# Shaping a nanobody against a Rhizobium DUF922 protease

The starting design is a nanobody that sits mainly through CDR2 on a helical surface of its target, a DUF922 domain-containing Zn-dependent protease from Rhizobium. All structures and outcomes here are computed predictions, untested by experiment.

Target sequence: MSRTVLALTFALVAASPLGAQEAGGWKPTEKIERYAISGQSELDLYKSIGDKGPMVHGGKVRAIAYTDFKLTWTRRYENDASGGCRIAENTPNVTIIYRVPKPAGRLTPSVKARWDTFEAGIETHERQHGRFIMEMVRRMVAETSGLSAANDPSCKKVRAELTRRLGAAFKEKSGKDAAFDKAEMGDGGTVRRLVMTFVYGDQILR

Starting nanobody: DVQLVESGGGLVQPGGSLRLSCAASESVKNLAVVAWYRQGPGEQRELVAVILRLIGPDYADSVKGRFTISRDNAKNMVYLLMSNLRPEDTAVYYCNRYTNSPWGQGTQVTVSS

The predicted pose of the binder on its target:
């Protein structure tokens, strides 16, 4: 939701819907992958999500949608004349992948309107995970670019510290993901309300 | 078409407890939705509690904290545990998957004042 609104108010950048992440010369890519669901009613569509949705947590939990990423690095290390080492090039290549449901068949106008509201809410939820990924990558770039160590002719000290900082950033992002999902799926949470409203419509529990 | 059969109703004093059962003809583990409804005298049928496969249980405000919906996959049953019962809980209780699915006979719960 916020990404859609922001994209309408800003100059178009071909590779990034929200722009503005080119500090250091890198660009994120976003990709939407849809999985087909069947059914004509809200309840049949929900049932199909439960049958076909992405498996997460090592294949143990089925989800409505899922945000994934691919992250690789272009890195170059340099020694100095004193035997120190530094990271001279440190460019991330990140693709954020949103996996979301799509009805395979035509829906009546009434069901389609309710589906569109549900889908928009789910996409808003998933795009927040995308923002946590971007925060993580920005932190990784900020904390590892130019990283150096004295007395490091084989760059072992720099590599060890790099690994530690990357790990810390990933741990922070994982914690934010978990806390956000817990809040959104919990009592009074937005995803919980989206599901209840979609499946039961005006028969909201009172 | 999944068959759902309600049982366990009866006469209970205010403040008492009762457990309703919903026997399913298919595995309850795989049902996307199972819910308990009730219809009091002269009232419309209302949703009381639901288990949704992907998000778990939810409850009407009038019963939250007093009623618990659960599944027993081994026995292929869905239960509604009702505690601290009140006269206004008097109703025929039904389990169903959807409002447009066939309704069973229901099970009468009467809370005598």
């Amino acid at each position: 939701m916020s990404r859609t609104v922001l994209a309408l108010t800003f100059a178009l950048v071909a590779a990034s819907p929200l722009g503005a992440q080119e500090a250091g010369g890198w660009k994120p890519t976003e990709k939407i992958e849809r999985y087909a669901i069947s059914g004509q009613s809200e309840l049949d569509l929900y049932k199909s999500i439960g049958d076909k949705g992405p498996m997460v947590h090592g294949g143990k939990v089925r989800a409505i949608a899922y945000t994934d990423f691919k992250l690789t690095w272009t890195r170059r290390y340099e020694n100095d004349a004193s035997g120190g080492c530094r990271i001279a090039e440190n460019t991330p290549n990140v693709t954020i992948i949103y996996r979301v449901p799509k009805p395979a068949g035509r829906l009546t106008p009434s069901v389609k309107a309710r589906w569109d509201t549900f889908e928009a809410g789910i996409e808003t939820h998933e795009r927040q995970h995308g923002r946590f990924i971007m925060e993580m990558v920005r932190r990784m770039v900020a904390e590892t670019s130019g990283l150096s160590a004295a007395n490091d002719p084989s760059c072992k000290k720099v590599r060890a510290e790099l690994t530690r900082r990357l790990g810390a950033a990933f741990k922070e992002k994982s914690g934010k993901d978990a806390a956000f999902d817990k809040a959104e799926m919990g009592d009074g949470g937005t995803v919980r309300r989206l599901v209840m409203t979609f499946v039961y419509g005006d028969q909201i529990l009172r | 078409d999944v068959q759902l059969v309600e049982s366990g109703g009866g006469l209970v004093q205010p403040g008492g407890s009762l457990r309703l059962s919903c026997a399913a003809s298919e595995s309850v583990k795989n049902l996307a939705v199972v819910a308990w409804y009730r219809q009091g005298p002269g009232e419309q049928r209302e949703l009381v509690a639901v288990i949704l496969r992907l998000i778990g249980p939810d409850y009407a405000d009038s019963v939250k904290g007093r009623f618990t919906i659960s599944r027993d996959n081994a026995k292929n049953m869905v239960y509604l545990l009702m505690s601290n019962l009140r006269p206004e809980d008097t109703a025929v209780y039904y389990c169903n998957r959807y409002t447009n699915s066939p309704w069973g006979q229901g099970t009468q719960v009467t809370v005598s004042s």

Numbering runs sequentially along each chain, without an antibody scheme. Nanobody V50, L52, L54 and I55 cover a largely hydrophobic patch that includes target Y46, M185, V195, M196, V199 and Y200. Nanobody R53 and D58 form salt bridges with target D51 and R192, respectively, while CDR1 and CDR3 reach target L43.

Each round alters the parent, the best design so far. Residues belong to the nanobody unless marked as the target's.

## Around target V199 and Y200

Q: What does A35I in CDR1 do?

A: Computed binding goes down sharply. A35 only grazes target Y200, and the variant cannot be placed reliably. There may be too little room for a branched side chain.

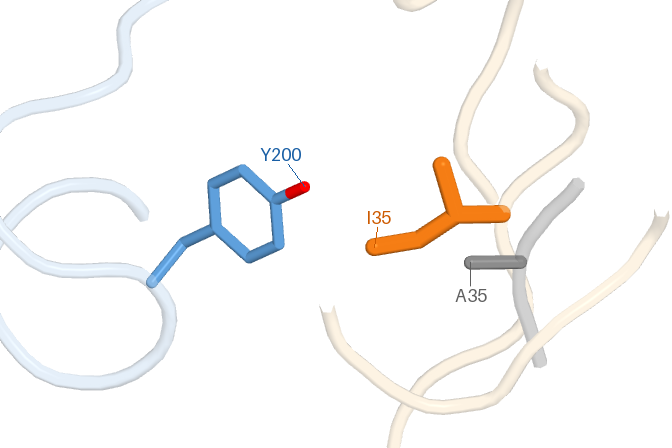
A35I beside target Y200, with the old side chain gray, the new one orange and target residues blue. In every panel, a dashed line is a polar contact in that particular model; only those that persist from model to model count as bonds in the text.

Q: How does L52R in CDR2 fare?

A: It ranks far below the parent. L52 rests against target Y46, M196 and V199, a greasy surface that probably accommodates a charge poorly. No dependable pose emerges for arginine.

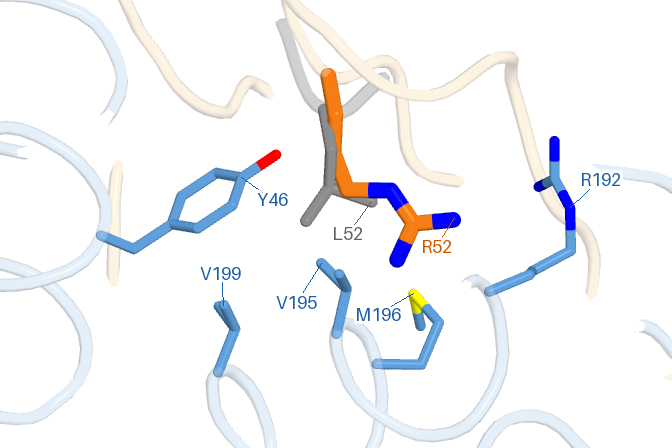
L52R, overlaid on the parent's pose, with target Y46, M196 and V199.

Q: What follows from Y98F in CDR3?

A: It scores above the parent and replaces it. Without its hydroxyl, the ring moves from target L43 to target V199, Y200 and Q203, where a less polar side chain may settle more easily. Y37 and D58 gain hydrogen bonds to target Q203 and Y200, respectively, although V33 and L47 lose some packing.

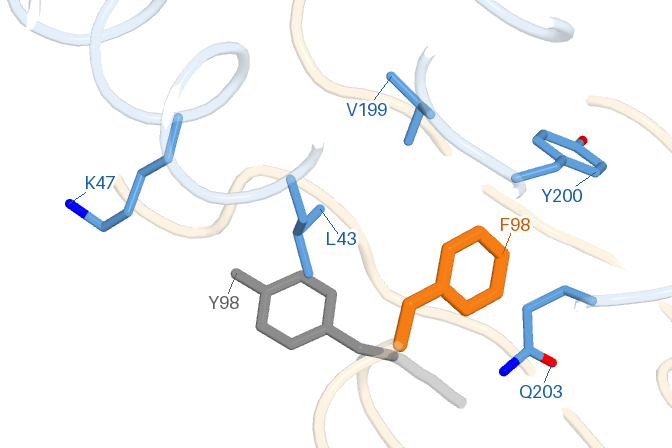
Y98F among target L43, V199, Y200 and Q203.

## CDR2 and its neighbours

Q: What is predicted for I55L/P57L/D58G/Y59Q, all in CDR2?

A: The set is predicted to be very damaging and leaves the pose uncertain. In the parent, I55 nestles among target M185, R192, V195 and M196, the P57 backbone bonds to target R192, and D58 bonds to target Y200, while Y59 is peripheral. No single substitution can be blamed.

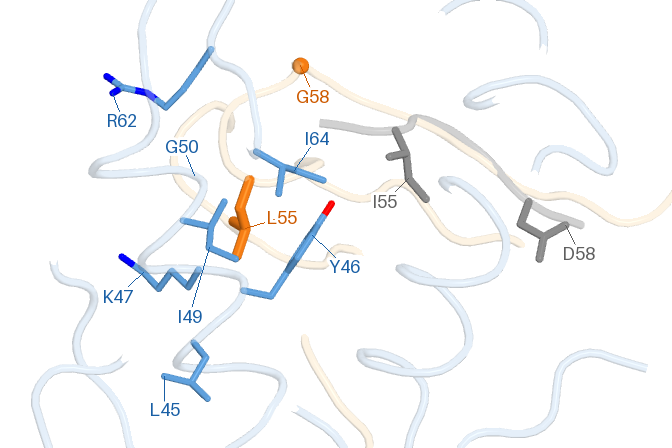
I55L/D58G, overlaid on the parent's pose, with target Y46, I49, R62 and I64.

Q: How does V33G/R53I/F98T, spanning all three CDRs, compare?

A: It outperforms the parent in silico and is carried forward. I53 gives up the salt bridge to target D51 but lies against target Y46, keeping its backbone hydrogen bond there. G33 nearly lets go of target L43, which T98 now contacts in place of the F98 site. A35 and L47 gain packing against target Y200, so the smaller residues may allow a closer seat, though their separate effects are unknown.

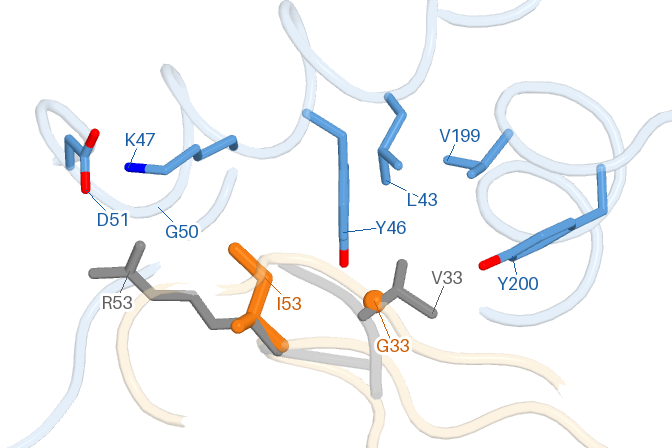
R53I/V33G with target L43, Y46, D51 and Y200.

Q: Where does I53G/L54R/Y59W in CDR2 rank?

A: Much lower. Positions 53 and 54 both stop packing against target Y46, and R54 instead reaches target I64, M185 and the R62 backbone. Position 59 stays marginal. Uncovering the target's aromatic ring plausibly costs more than the new contacts return.

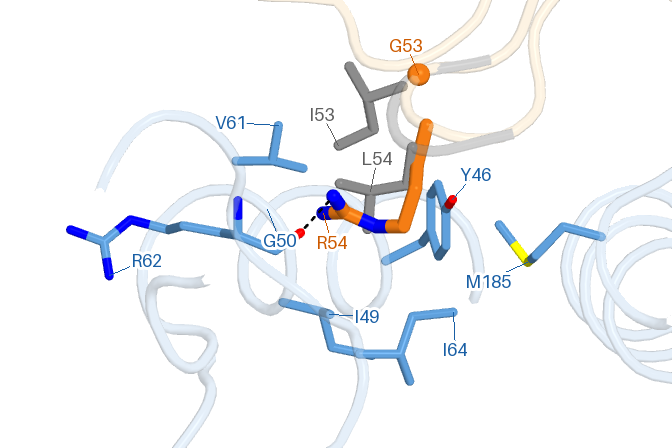
L54R/I53G with target Y46, R62, I64 and M185.

Q: What happens with I53K/I55V/T98Q in CDR2 and CDR3?

A: Computed binding drops steeply. K53 keeps the backbone bond to target Y46 but loses the packing, and the shorter V55 no longer engages target R192 or M196. Q98 adds a hydrogen bond to the target V199 backbone, but this and other gains apparently cannot offset a thinner CDR2 contact.

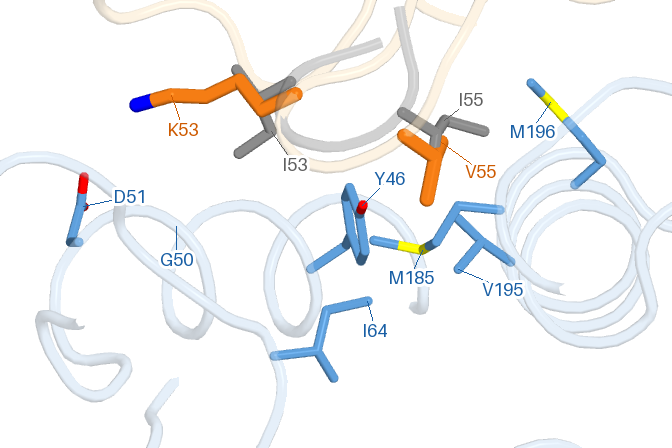
I55V/I53K with target Y46, M185, V195 and M196.

## CDR1 and the loops beside it

Q: What does A32Y/V34L/A35M do to the design?

A: It scores far below the parent, with no trustworthy placement. In the parent's CDR1, A32 meets target L43 and K47, while A35 and, faintly, V34 meet target Y200. Every substitution adds bulk, suggesting crowding, as with A35I.

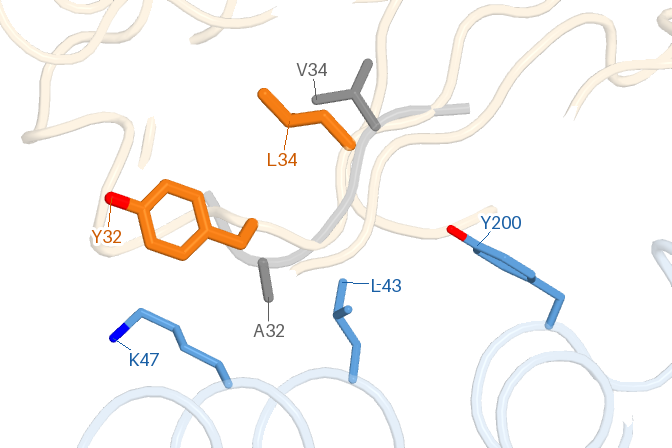
A32Y/V34L with target L43, K47 and Y200.

Q: How does G33V/I55D/Y59T/R97H, across all three CDRs, fare?

A: It underperforms badly in silico, and its pose is unresolved. G33 and Y59 had little contact to lose. Likelier costs are a charge in the hydrophobic site of I55 and removal of R97, which pairs with target D44.

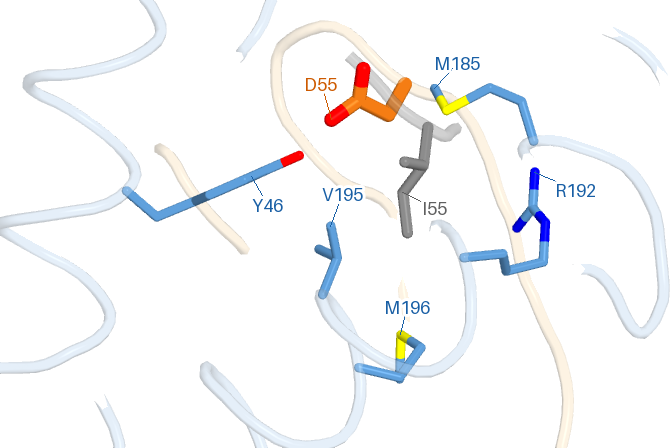
I55D, overlaid on the parent's pose, with target M185, R192, V195 and M196.

Q: What comes of A32I/L52F/I55V/D58G in CDR1 and CDR2?

A: It ranks far lower and cannot be positioned with confidence. The set enlarges A32, beside target K47, and L52, against target Y46 and Y200. It also shortens I55 and removes the D58 salt bridge to target R192. Staying hydrophobic may not be enough when shape changes.

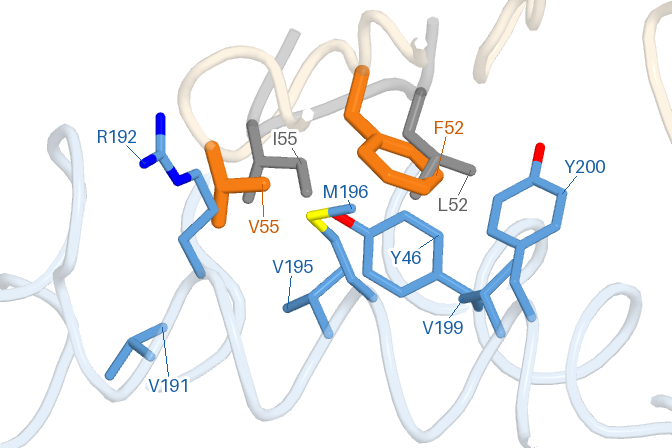
I55V/L52F with target Y46, V195, M196 and Y200.

## The charged rim and the patch within

Q: What is the effect of R97I in CDR3?

A: Computed binding goes down. Isoleucine keeps the packing against target L43 and the backbone bond to target Y200, so the lost salt bridge to target D44 is the likely cost in this parent.

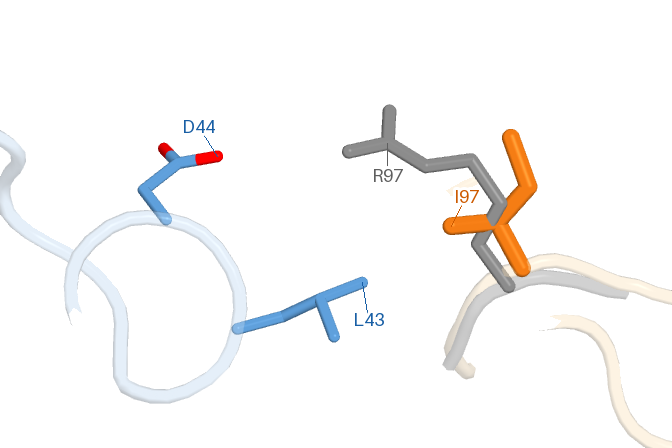
R97I beside target L43 and D44.

Q: How does I53R/I55K/D58T in CDR2 compare?

A: It scores well below the parent, a large loss with no reliable pose. Charges replace I53, against target Y46, and I55, against target V195 and M196, while T58 cannot form the salt bridge to target R192. Together with the I55D round, this suggests that position 55 suits neither charge.

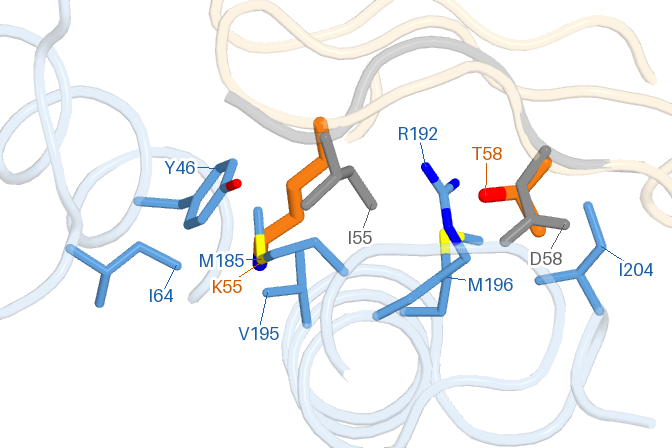
I55K/D58T, overlaid on the parent's pose, with target M185, R192, V195 and M196.

Q: What is predicted for A32K/R97M/T98R in CDR1 and CDR3?

A: The combination is predicted to be strongly damaging. K32 trades packing against target L43 and K47 for a salt bridge to target D51. M97 loses the bonds to target D44 and Y200, while R98 stays on target L43. The new charge pair seems a poor exchange.

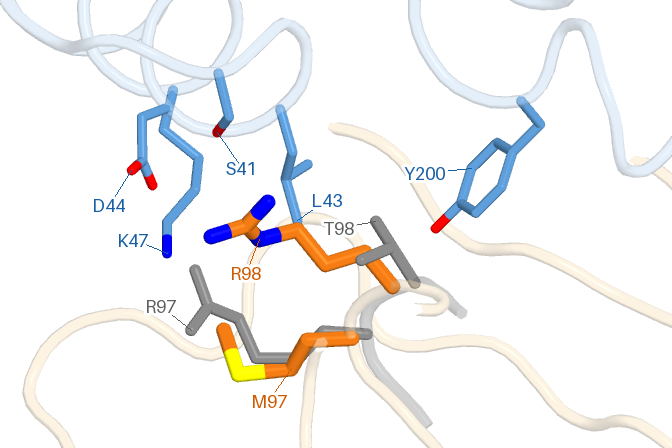
T98R/R97M with target L43, D44, K47 and Y200.

Q: Where does G33D/L52I/L54R in CDR1 and CDR2 rank?

A: Far lower, with a placement too uncertain to read. G33 lies near target L43 and Y200, an unpromising spot for a charge, and both leucines lean on target Y46. Disturbed packing around that ring is again a possible cause.

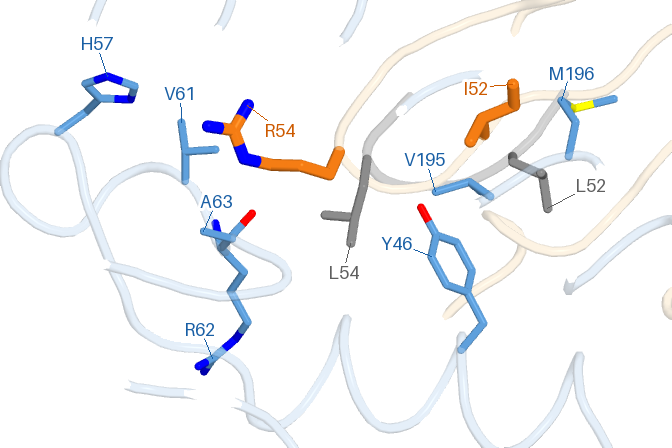
L54R/L52I with target Y46, R62, V195 and M196.

Q: What follows from P57Y/D58T/R97I/T99E in CDR2 and CDR3?

A: Computed binding goes up, and this becomes the parent. Y57 keeps the backbone bond to target R192. T58 exchanges the salt bridge with that arginine for a hydrogen bond and adds packing against target I204. E99 remains peripheral. Elsewhere, V34 gains a backbone bond to target Y200, L52 reaches target V199, and framework K64 meets target D187. I97 loses contact with target L43 and D44. Since R97I alone scored lower, its companions probably compensate.

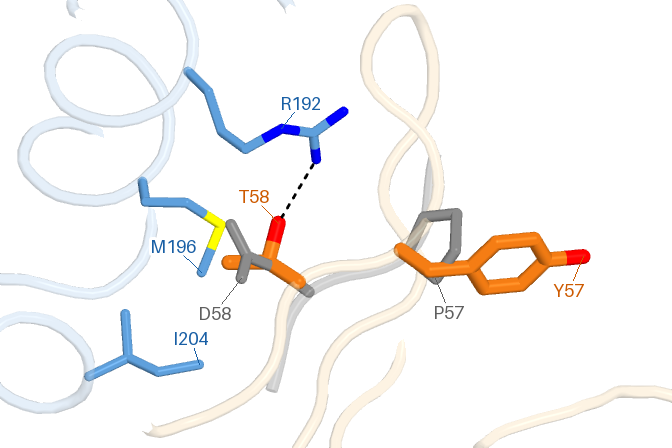
D58T/P57Y with target R192, M196 and I204.

Q: How does I53K/I97R/E99P in CDR2 and CDR3 fare?

A: It underperforms the parent in silico. K53 pairs with target D51 but stops packing against target Y46 and K47. R97 regains target L43 without the salt bridge to target D44. P99 meets target Y200, while V34 and T98 lose their contacts there and K64 leaves target D187. These losses appear to outweigh the gains.

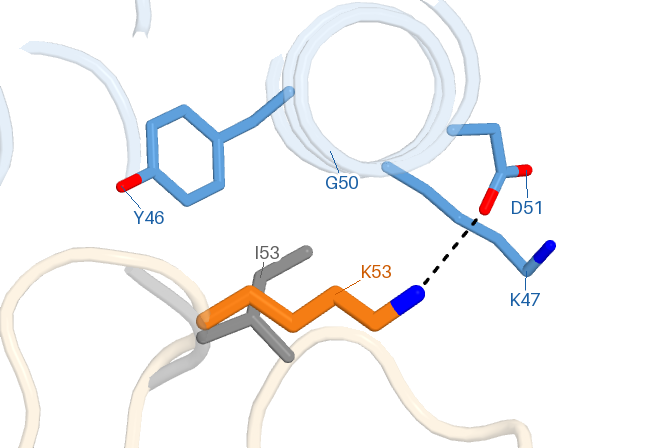
I53K with target Y46, K47, G50 and D51.

## The whole interface

The best design carries V33G/R53I/P57Y/D58T/R97I/Y98T/T99E. It ranks far above the start, and its interface is confidently predicted.

Final nanobody: DVQLVESGGGLVQPGGSLRLSCAASESVKNLAGVAWYRQGPGEQRELVAVILILIGYTYADSVKGRFTISRDNAKNMVYLLMSNLRPEDTAVYYCNITENSPWGQGTQVTVSS

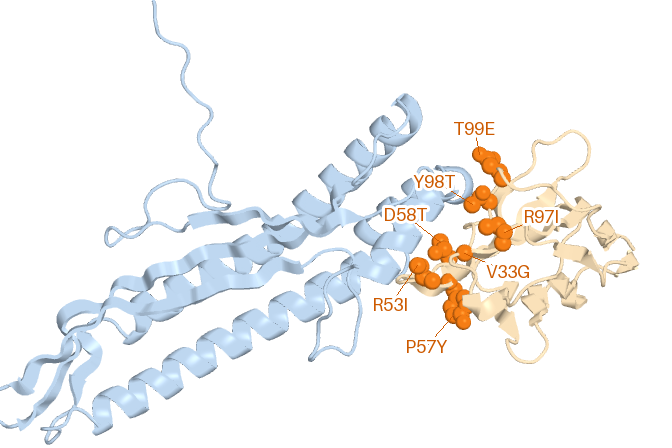
The final complex, with the target pale blue, the nanobody pale orange and side chains that differ from the start as orange spheres.

The predictions favor a hydrophobic CDR2 core: L52, I53 and L54 around target Y46, and I55 against target R192, V195 and M196. Target Y200 is another hub, with packing from A35, L47, V50, L52 and T98 and backbone hydrogen bonds from positions 34 and 97. Small side chains appear to suit positions 32, 33 and 35. Position 58 does well with a short polar residue that can bond to target R192, alongside the backbones of positions 55 and 57.

The predictions disfavor added bulk in CDR1, charges at positions 52, 54 and 55, and a shorter side chain at 55. Salt bridges at the rim can help, but do not seem worth sacrificing hydrophobic packing. Among these warnings, only A35I and L52R were tested alone, and the rest are inferred from combined substitutions.